Designing a nanobody against a Methylobacteriaceae nitrate reductase

This site on a Methylobacteriaceae nitrate reductase poses a mixed chemical problem. Its strands expose hydrophobic side chains beside a polar, charged loop, so a binder has to cover the greasy surface without burying polar groups that lack partners.

The target sequence, possibly one domain of the enzyme, was: MALFGRAPKPDAAARRRVEAWLRKAGGYGPDTAMSVSEIVCTDPACPGTETVVLLFPPGEKTRAVKIAGALDALSEADVAAALGQD

The starting nanobody was: EVQLLESGGGEVQPGGSLRLSCAASGSISSFYLMSWYRQAPGKQREWVSTILSDGSLIYAESVKGRFTISRDNAKNTLYLQMSSLRAEDTAVYYCARLEISRETGRITSEYWGQGTLVTVKP

This is the structural model for those sequences.
Amino acid sequence: MALFGRAPKPDAAARRRVEAWLRKAGGYGPDTAMSVSEIVCTDPACPGTETVVLLFPPGEKTRAVKIAGALDALSEADVAAALGQD
Amino acid sequence: EVQLLESGGGEVQPGGSLRLSCAASGSISSFYLMSWYRQAPGKQREWVSTILSDGSLIYAESVKGRFTISRDNAKNTLYLQMSSLRAEDTAVYYCARLEISRETGRITSEYWGQGTLVTVKP
């Protein structure tokens, strides 16, 4: 990840925290790869930053989950609620 | 509708290399991922690697350091370069494209190829 020369987003700690919450709430072990990214919604009806999570559990289909809010604004409850919505 | 066609499978000796290709055609959204999966006889289908529309690369732990996913946008083709192949890599390899709604963040469409067989001989 660090090999591409990009600076980490300022919330590397926030990313690690959200990843830990995802593993806890979803029961994902270390063999489940994750991608946690921020997107900006430019639609006037939903302006703001959102977090998109991709989960690659072994033996299961890829899962995508969107959570309202930027990484540094999410709580553990936000993550748990988003995982329960499916 | 997206159509996917894999190629490049075959027999190889342990330690050898193969490059799989997945040619894509049809409509393409801007928020998606493309993945390789594999299924060995008698086992469940297993995720191998993903490239996201933004170019981010993700690998299953079992293939890290040995497999490289890449994409040629001009040819609309996904690749999987496999090296240091082992008997346990024997499987039918599938290309998949998953489209994601920006509104919901959920996967809205799944497209799969028919698979290409990779056999690593003892």

Every structure and binding change here was computed, and none was checked by experiment. Each candidate added mutations to the incumbent, the best nanobody so far.

Engineered into the starting nanobody, leucine 33 to isoleucine and isoleucine 107 to asparagine loosened predicted binding and were dropped. Leu33 had rested on target Leu54, and Ile107 on target Thr62, Arg63 and Ala64. The candidate had no reliable pose, so lost hydrophobic packing was only a plausible cause.

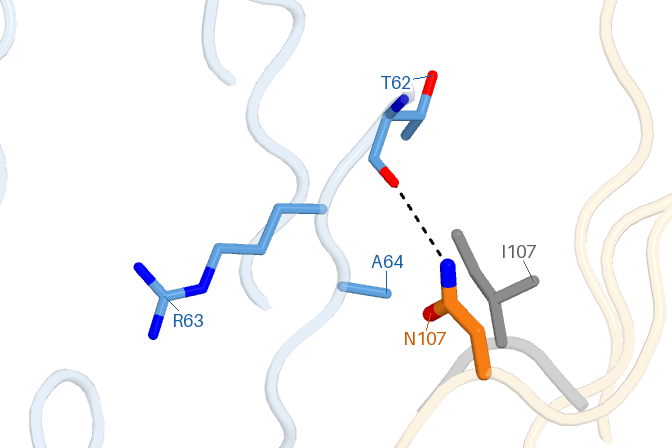
Isoleucine 107 to asparagine beside target Thr62, Arg63 and Ala64, with the old side chain gray, the new orange and target residues blue. Dashes in these pictures mark polar contacts in a single prediction; only those that persist from model to model count as bonds in the text.

With serine 56 to threonine and isoleucine 100 to valine, the binder was expected to bind about as tightly, so the incumbent stayed. Position 56 made no lasting contact either way. The shorter Val100 lost a glancing touch on target Leu54, while binder Gln44 reached target Gly59.

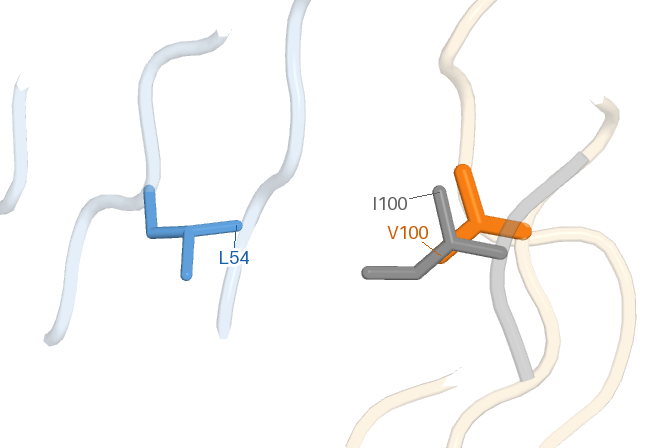
Isoleucine 100 to valine beside target Leu54.

Leucine 52 to isoleucine and threonine 104 to glutamine, compared with the incumbent, produced tighter predicted binding, and both were kept. Ile52 in CDR2 still sat against target Leu54, while Gln104 gave up a faint contact with target Lys66. Binder Trp47 gained a backbone hydrogen bond to target Pro58. That may have helped offset losses elsewhere: binder Leu33 left target Leu54, and binder Arg106 lost its hydrogen bond to target Gln85 and salt bridge to Asp86.

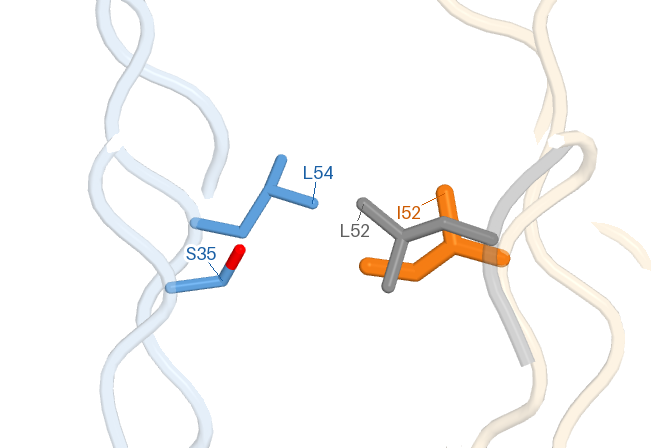
Leucine 52 to isoleucine beside target Ser35 and Leu54.

With isoleucine 100 to valine and glutamate 103 to aspartate, the binder's modelled hold loosened sharply. Ile100 had grazed target Leu54 and Ala64, and Glu103 had made a backbone hydrogen bond to target Lys66. Shortening both may have unsettled CDR3, but no dependable pose emerged to show it.

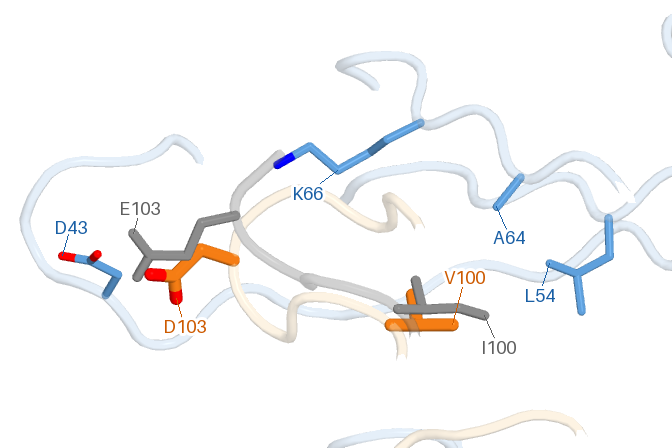
Isoleucine 100 to valine and glutamate 103 to aspartate, overlaid on the incumbent's pose near target Leu54, Ala64 and Lys66.

Applied to the incumbent, leucine 98 to isoleucine and arginine 102 to lysine strongly disfavored predicted binding. Leu98 had packed against target Thr62, and Arg102 had bonded through its backbone to target Lys66. Although hydrophobicity and charge were conserved, the candidate could not be placed with confidence.

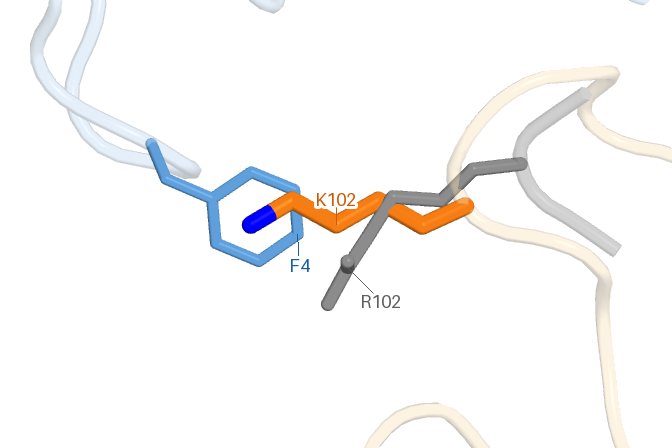
Arginine 102 to lysine, overlaid on the incumbent's pose near target Phe4.

Introduced together, arginine 102 to leucine and glutamate 103 to arginine tightened predicted binding and were carried forward. Both positions retained their backbone hydrogen bonds to target Lys66, and Leu102 added packing against target Ile39. Matching these aliphatic side chains was a likely benefit, though Arg103's share could not be separated.

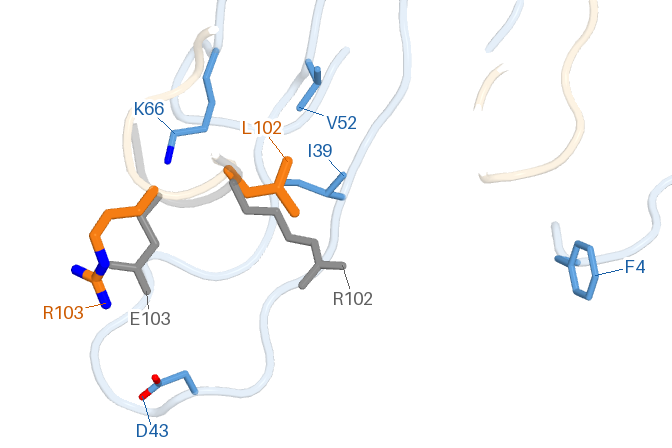
Arginine 102 to leucine and glutamate 103 to arginine near target Ile39, Asp43 and Lys66.

With serine 56 to threonine and isoleucine 100 to valine tried on this new incumbent, the binder was expected to bind more tightly, and both were adopted. Thr56 had no steady partner, and Val100 only brushed target Ala64, where Ile100 had packed. The contacts did not explain why a previously neutral pair helped in this background.

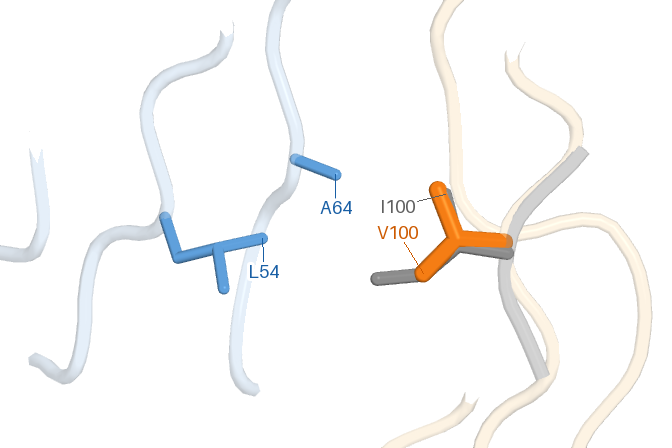
Isoleucine 100 to valine beside target Leu54 and Ala64.

Arginine 106 to phenylalanine and glutamate 110 to tyrosine produced much looser computed binding than the incumbent's. Position 106 skimmed target Ala64 either way. Tyr110 still leaned on target Lys61 but traded glutamate's salt bridge with it for a hydrogen bond to the target's Thr62 backbone. Binder Tyr37 lost its own bond to that backbone, and binder Ile107 came off target Ala64, suggesting a poor exchange.

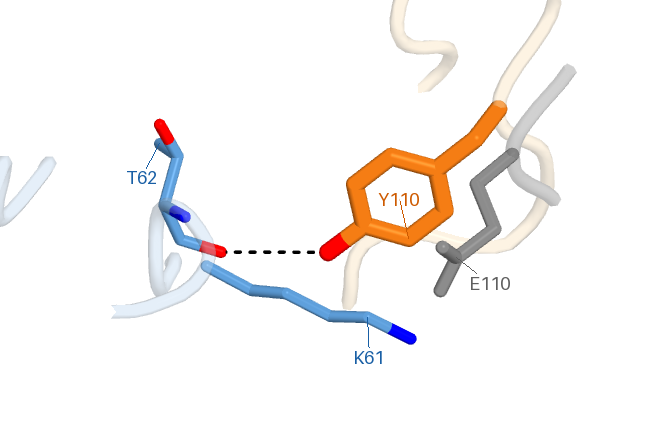
Glutamate 110 to tyrosine beside target Lys61 and Thr62.

With leucine 98 to valine and glycine 105 to glutamine, the predicted hold weakened greatly, leaving no trustworthy pose. Valine may have been too short to replace leucine against target Thr62. Gly105 had lain lightly along target Ala64, Val65 and Lys66, where a side chain might not have fitted.

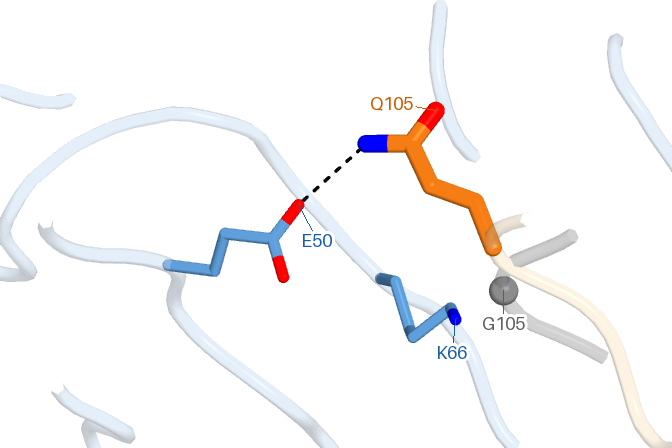
Glycine 105 to glutamine near target Glu50 and Lys66.

Applied to the incumbent, isoleucine 107 to valine and glutamate 110 to asparagine heavily disfavored modelled binding. No convincing complex resulted. The mutations trimmed the side chain covering target Thr62, Arg63 and Ala64 and removed the charge paired with target Lys61, and either could have mattered.

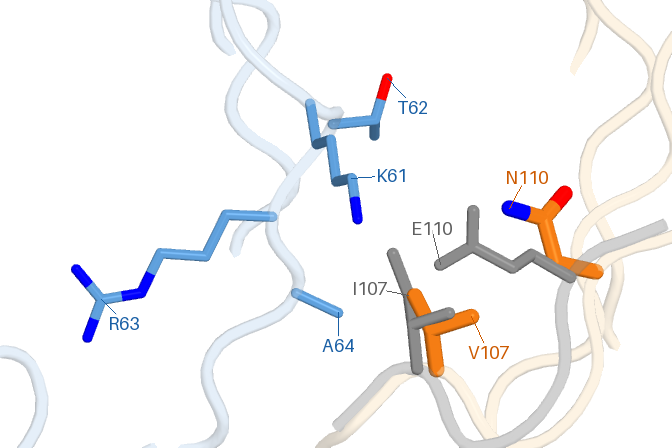
Isoleucine 107 to valine and glutamate 110 to asparagine along target Lys61 through Ala64.

Engineered into the incumbent, leucine 102 to tyrosine and glutamate 110 to tyrosine loosened predicted binding. Tyr102 reached target Val52 as well as Ile39 but lost the backbone bond to target Lys66. Tyr110 again swapped the salt bridge with target Lys61 for a bond to the Thr62 backbone. The extra packing apparently did not repay the polar losses.

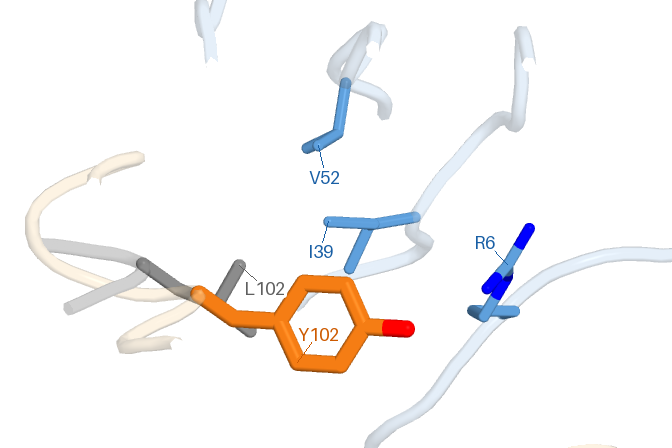
Leucine 102 to tyrosine near target Arg6, Ile39 and Val52.

With isoleucine 28 to threonine and isoleucine 58 to valine, the binder was expected to bind more tightly, and this candidate became the incumbent. Position 28 in CDR1 had no stable target contact before or after, and Val58 met target Phe56 as isoleucine had. The contacts left the gain unexplained.

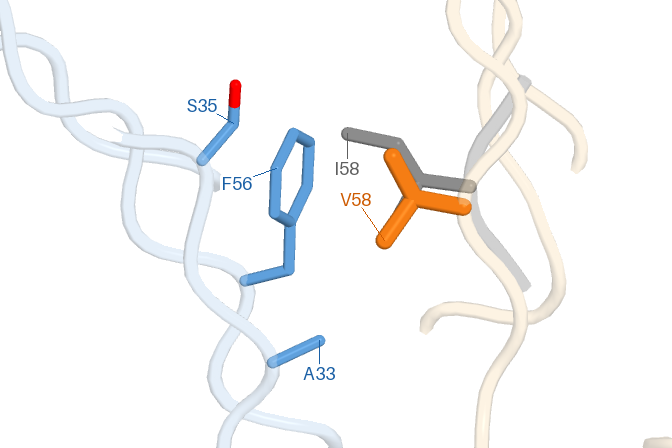
Isoleucine 58 to valine near target Ala33, Ser35 and Phe56.

Leucine 102 to phenylalanine and arginine 103 to lysine, set against the incumbent, gave looser predicted binding. Packing on target Ile39 and the backbone bonds to target Lys66 survived, so no lost contact accounted for it. As with tyrosine, a ring at 102 may have fitted less well than leucine.

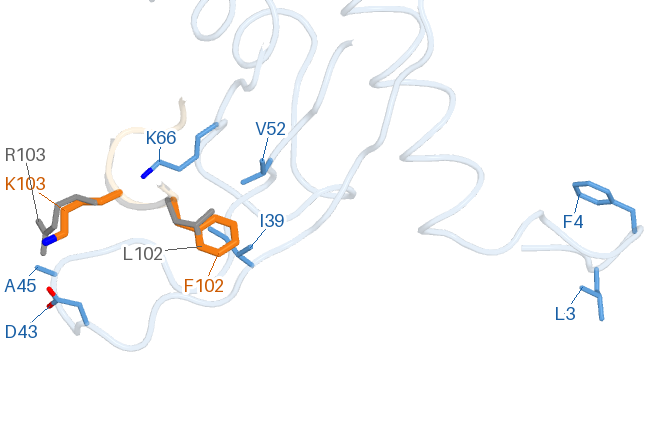
Leucine 102 to phenylalanine and arginine 103 to lysine near target Ile39, Asp43 and Lys66.

With isoleucine 52 back to leucine and glutamine 104 to tyrosine, the computed hold became much looser. Leu52 stayed on target Leu54, binder Leu33 rejoined it there, and Tyr104 grazed target Lys66. However, binder Trp47 lost packing on target Pro58, as did binder Ile107 on target Ala64, suggesting a shift in how the nanobody sat.

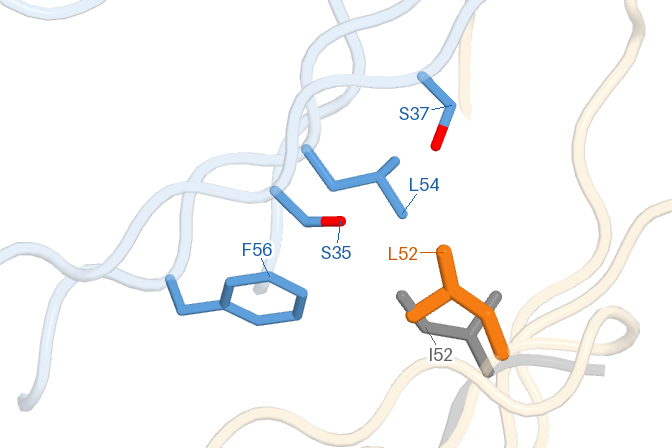
Isoleucine 52 to leucine near target Ser35, Leu54 and Phe56.

Made in the incumbent, leucine 98 to phenylalanine and glutamate 110 to glutamine strongly disfavored predicted binding. Phe98 lost leucine's contact with target Thr62, and neutral Gln110 only brushed target Lys61, without a salt bridge. The damage spread: binder Phe31 and Ile107 left target Val52 and Ala64 respectively, and binder Leu102 lost its bond to target Lys66.

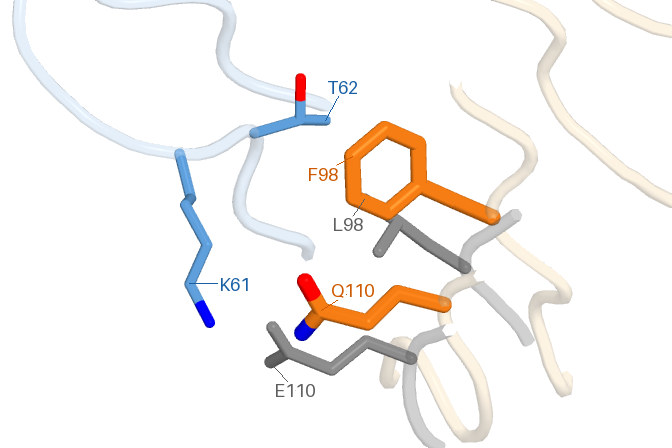
Glutamate 110 to glutamine and leucine 98 to phenylalanine beside target Lys61 and Thr62.

Built into the incumbent, serine 30 to aspartate and glycine 105 to proline greatly loosened modelled binding. Position 30 remained without a steady contact. Pro105 packed against target Lys66 and binder Asp54 gained a salt bridge to target Arg6, yet binder Ile107 slipped off target Thr62. Proline's restricted backbone may have distorted CDR3.

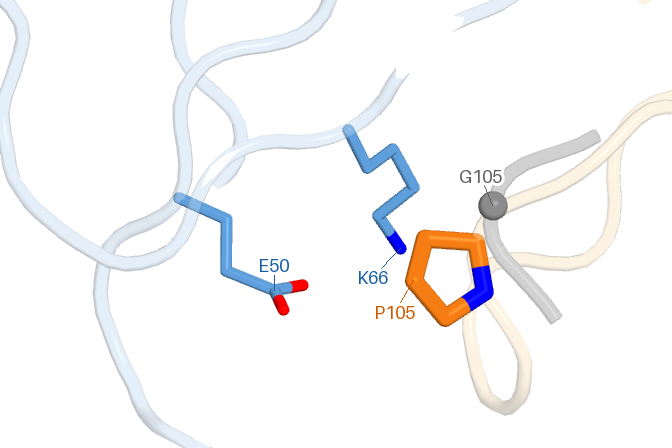
Glycine 105 to proline near target Glu50 and Lys66.

With leucine 98 to threonine and valine 100 to aspartate, the binder was expected to bind far less tightly, and its placement was uncertain. Both mutations put polar groups where hydrocarbon had met target Thr62 or grazed target Ala64, probably making these positions costlier to bury.

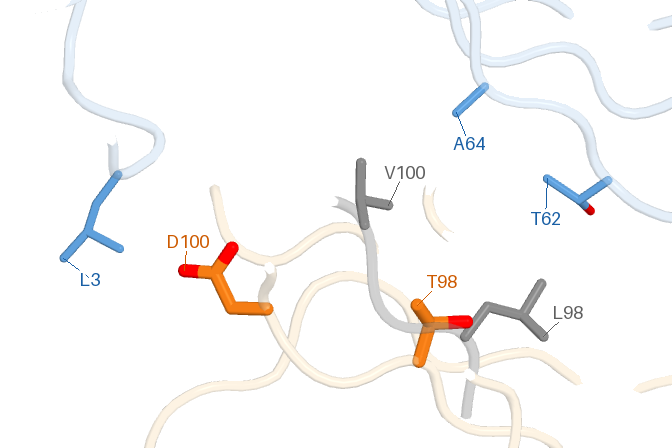
Leucine 98 to threonine and valine 100 to aspartate, overlaid on the incumbent's pose near target Thr62 and Ala64.

Glycine 105 to leucine and arginine 106 to valine produced far looser predicted binding than the incumbent's, with no reliable pose. Both original residues had only skimmed the target strand around Ala64. Alongside the glutamine and proline results, this suggested that the loop depended on glycine's small size or flexibility.

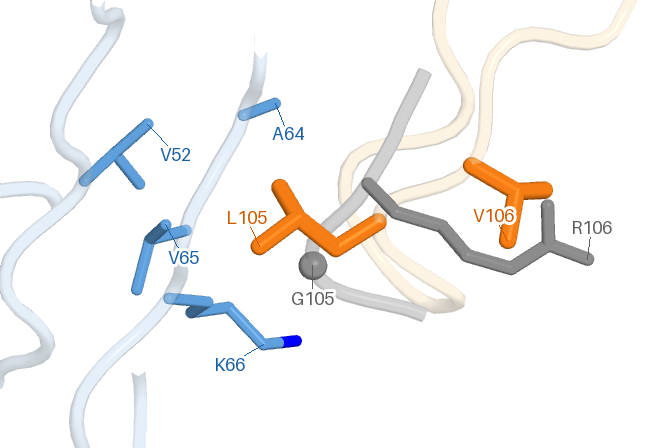
Glycine 105 to leucine and arginine 106 to valine near target Ala64, Val65 and Lys66.

The best design overall carried Thr28, Ile52, Thr56, Val58, Val100, Leu102, Arg103 and Gln104. It was predicted to bind far better than the start, with moderate confidence in its interface.

Its sequence was: EVQLLESGGGEVQPGGSLRLSCAASGSTSSFYLMSWYRQAPGKQREWVSTIISDGTLVYAESVKGRFTISRDNAKNTLYLQMSSLRAEDTAVYYCARLEVSLRQGRITSEYWGQGTLVTVKP

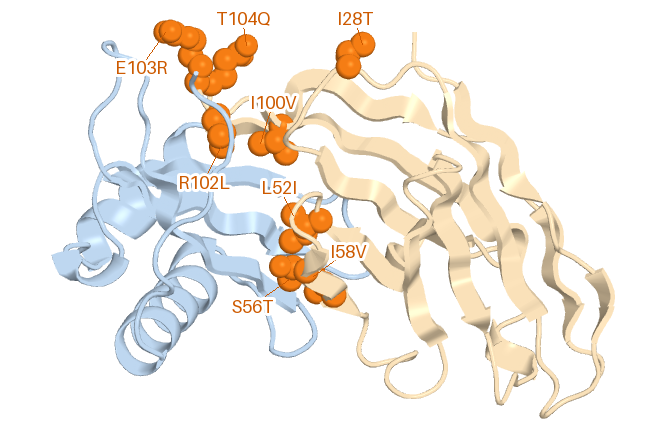
The final complex, with the target pale blue, the binder pale orange and side chains differing from the start as orange spheres.

For this target, the predictions favored hydrophobic cover over the strands: binder Trp47, Thr50 and Val58 on target Phe56, binder Ile52 on target Leu54, binder Phe31 on target Val52, and an aliphatic leucine at binder 102 on target Ile39. Binder Leu98 and Ile107 supplied similar packing around target Thr62. The favored polar anchors were backbone bonds from binder 102 and 103 to target Lys66 and from binder Trp47 to target Pro58, hydrogen bonding from binder Tyr37 to target Thr62, and a negative charge at binder 110 facing target Lys61.

The predictions argued against replacing binder Leu98, Gly105 or Ile107, neutralizing Glu110, or putting an aromatic ring at 102. Because mutations always came in pairs, each of these single-position preferences remained an inference.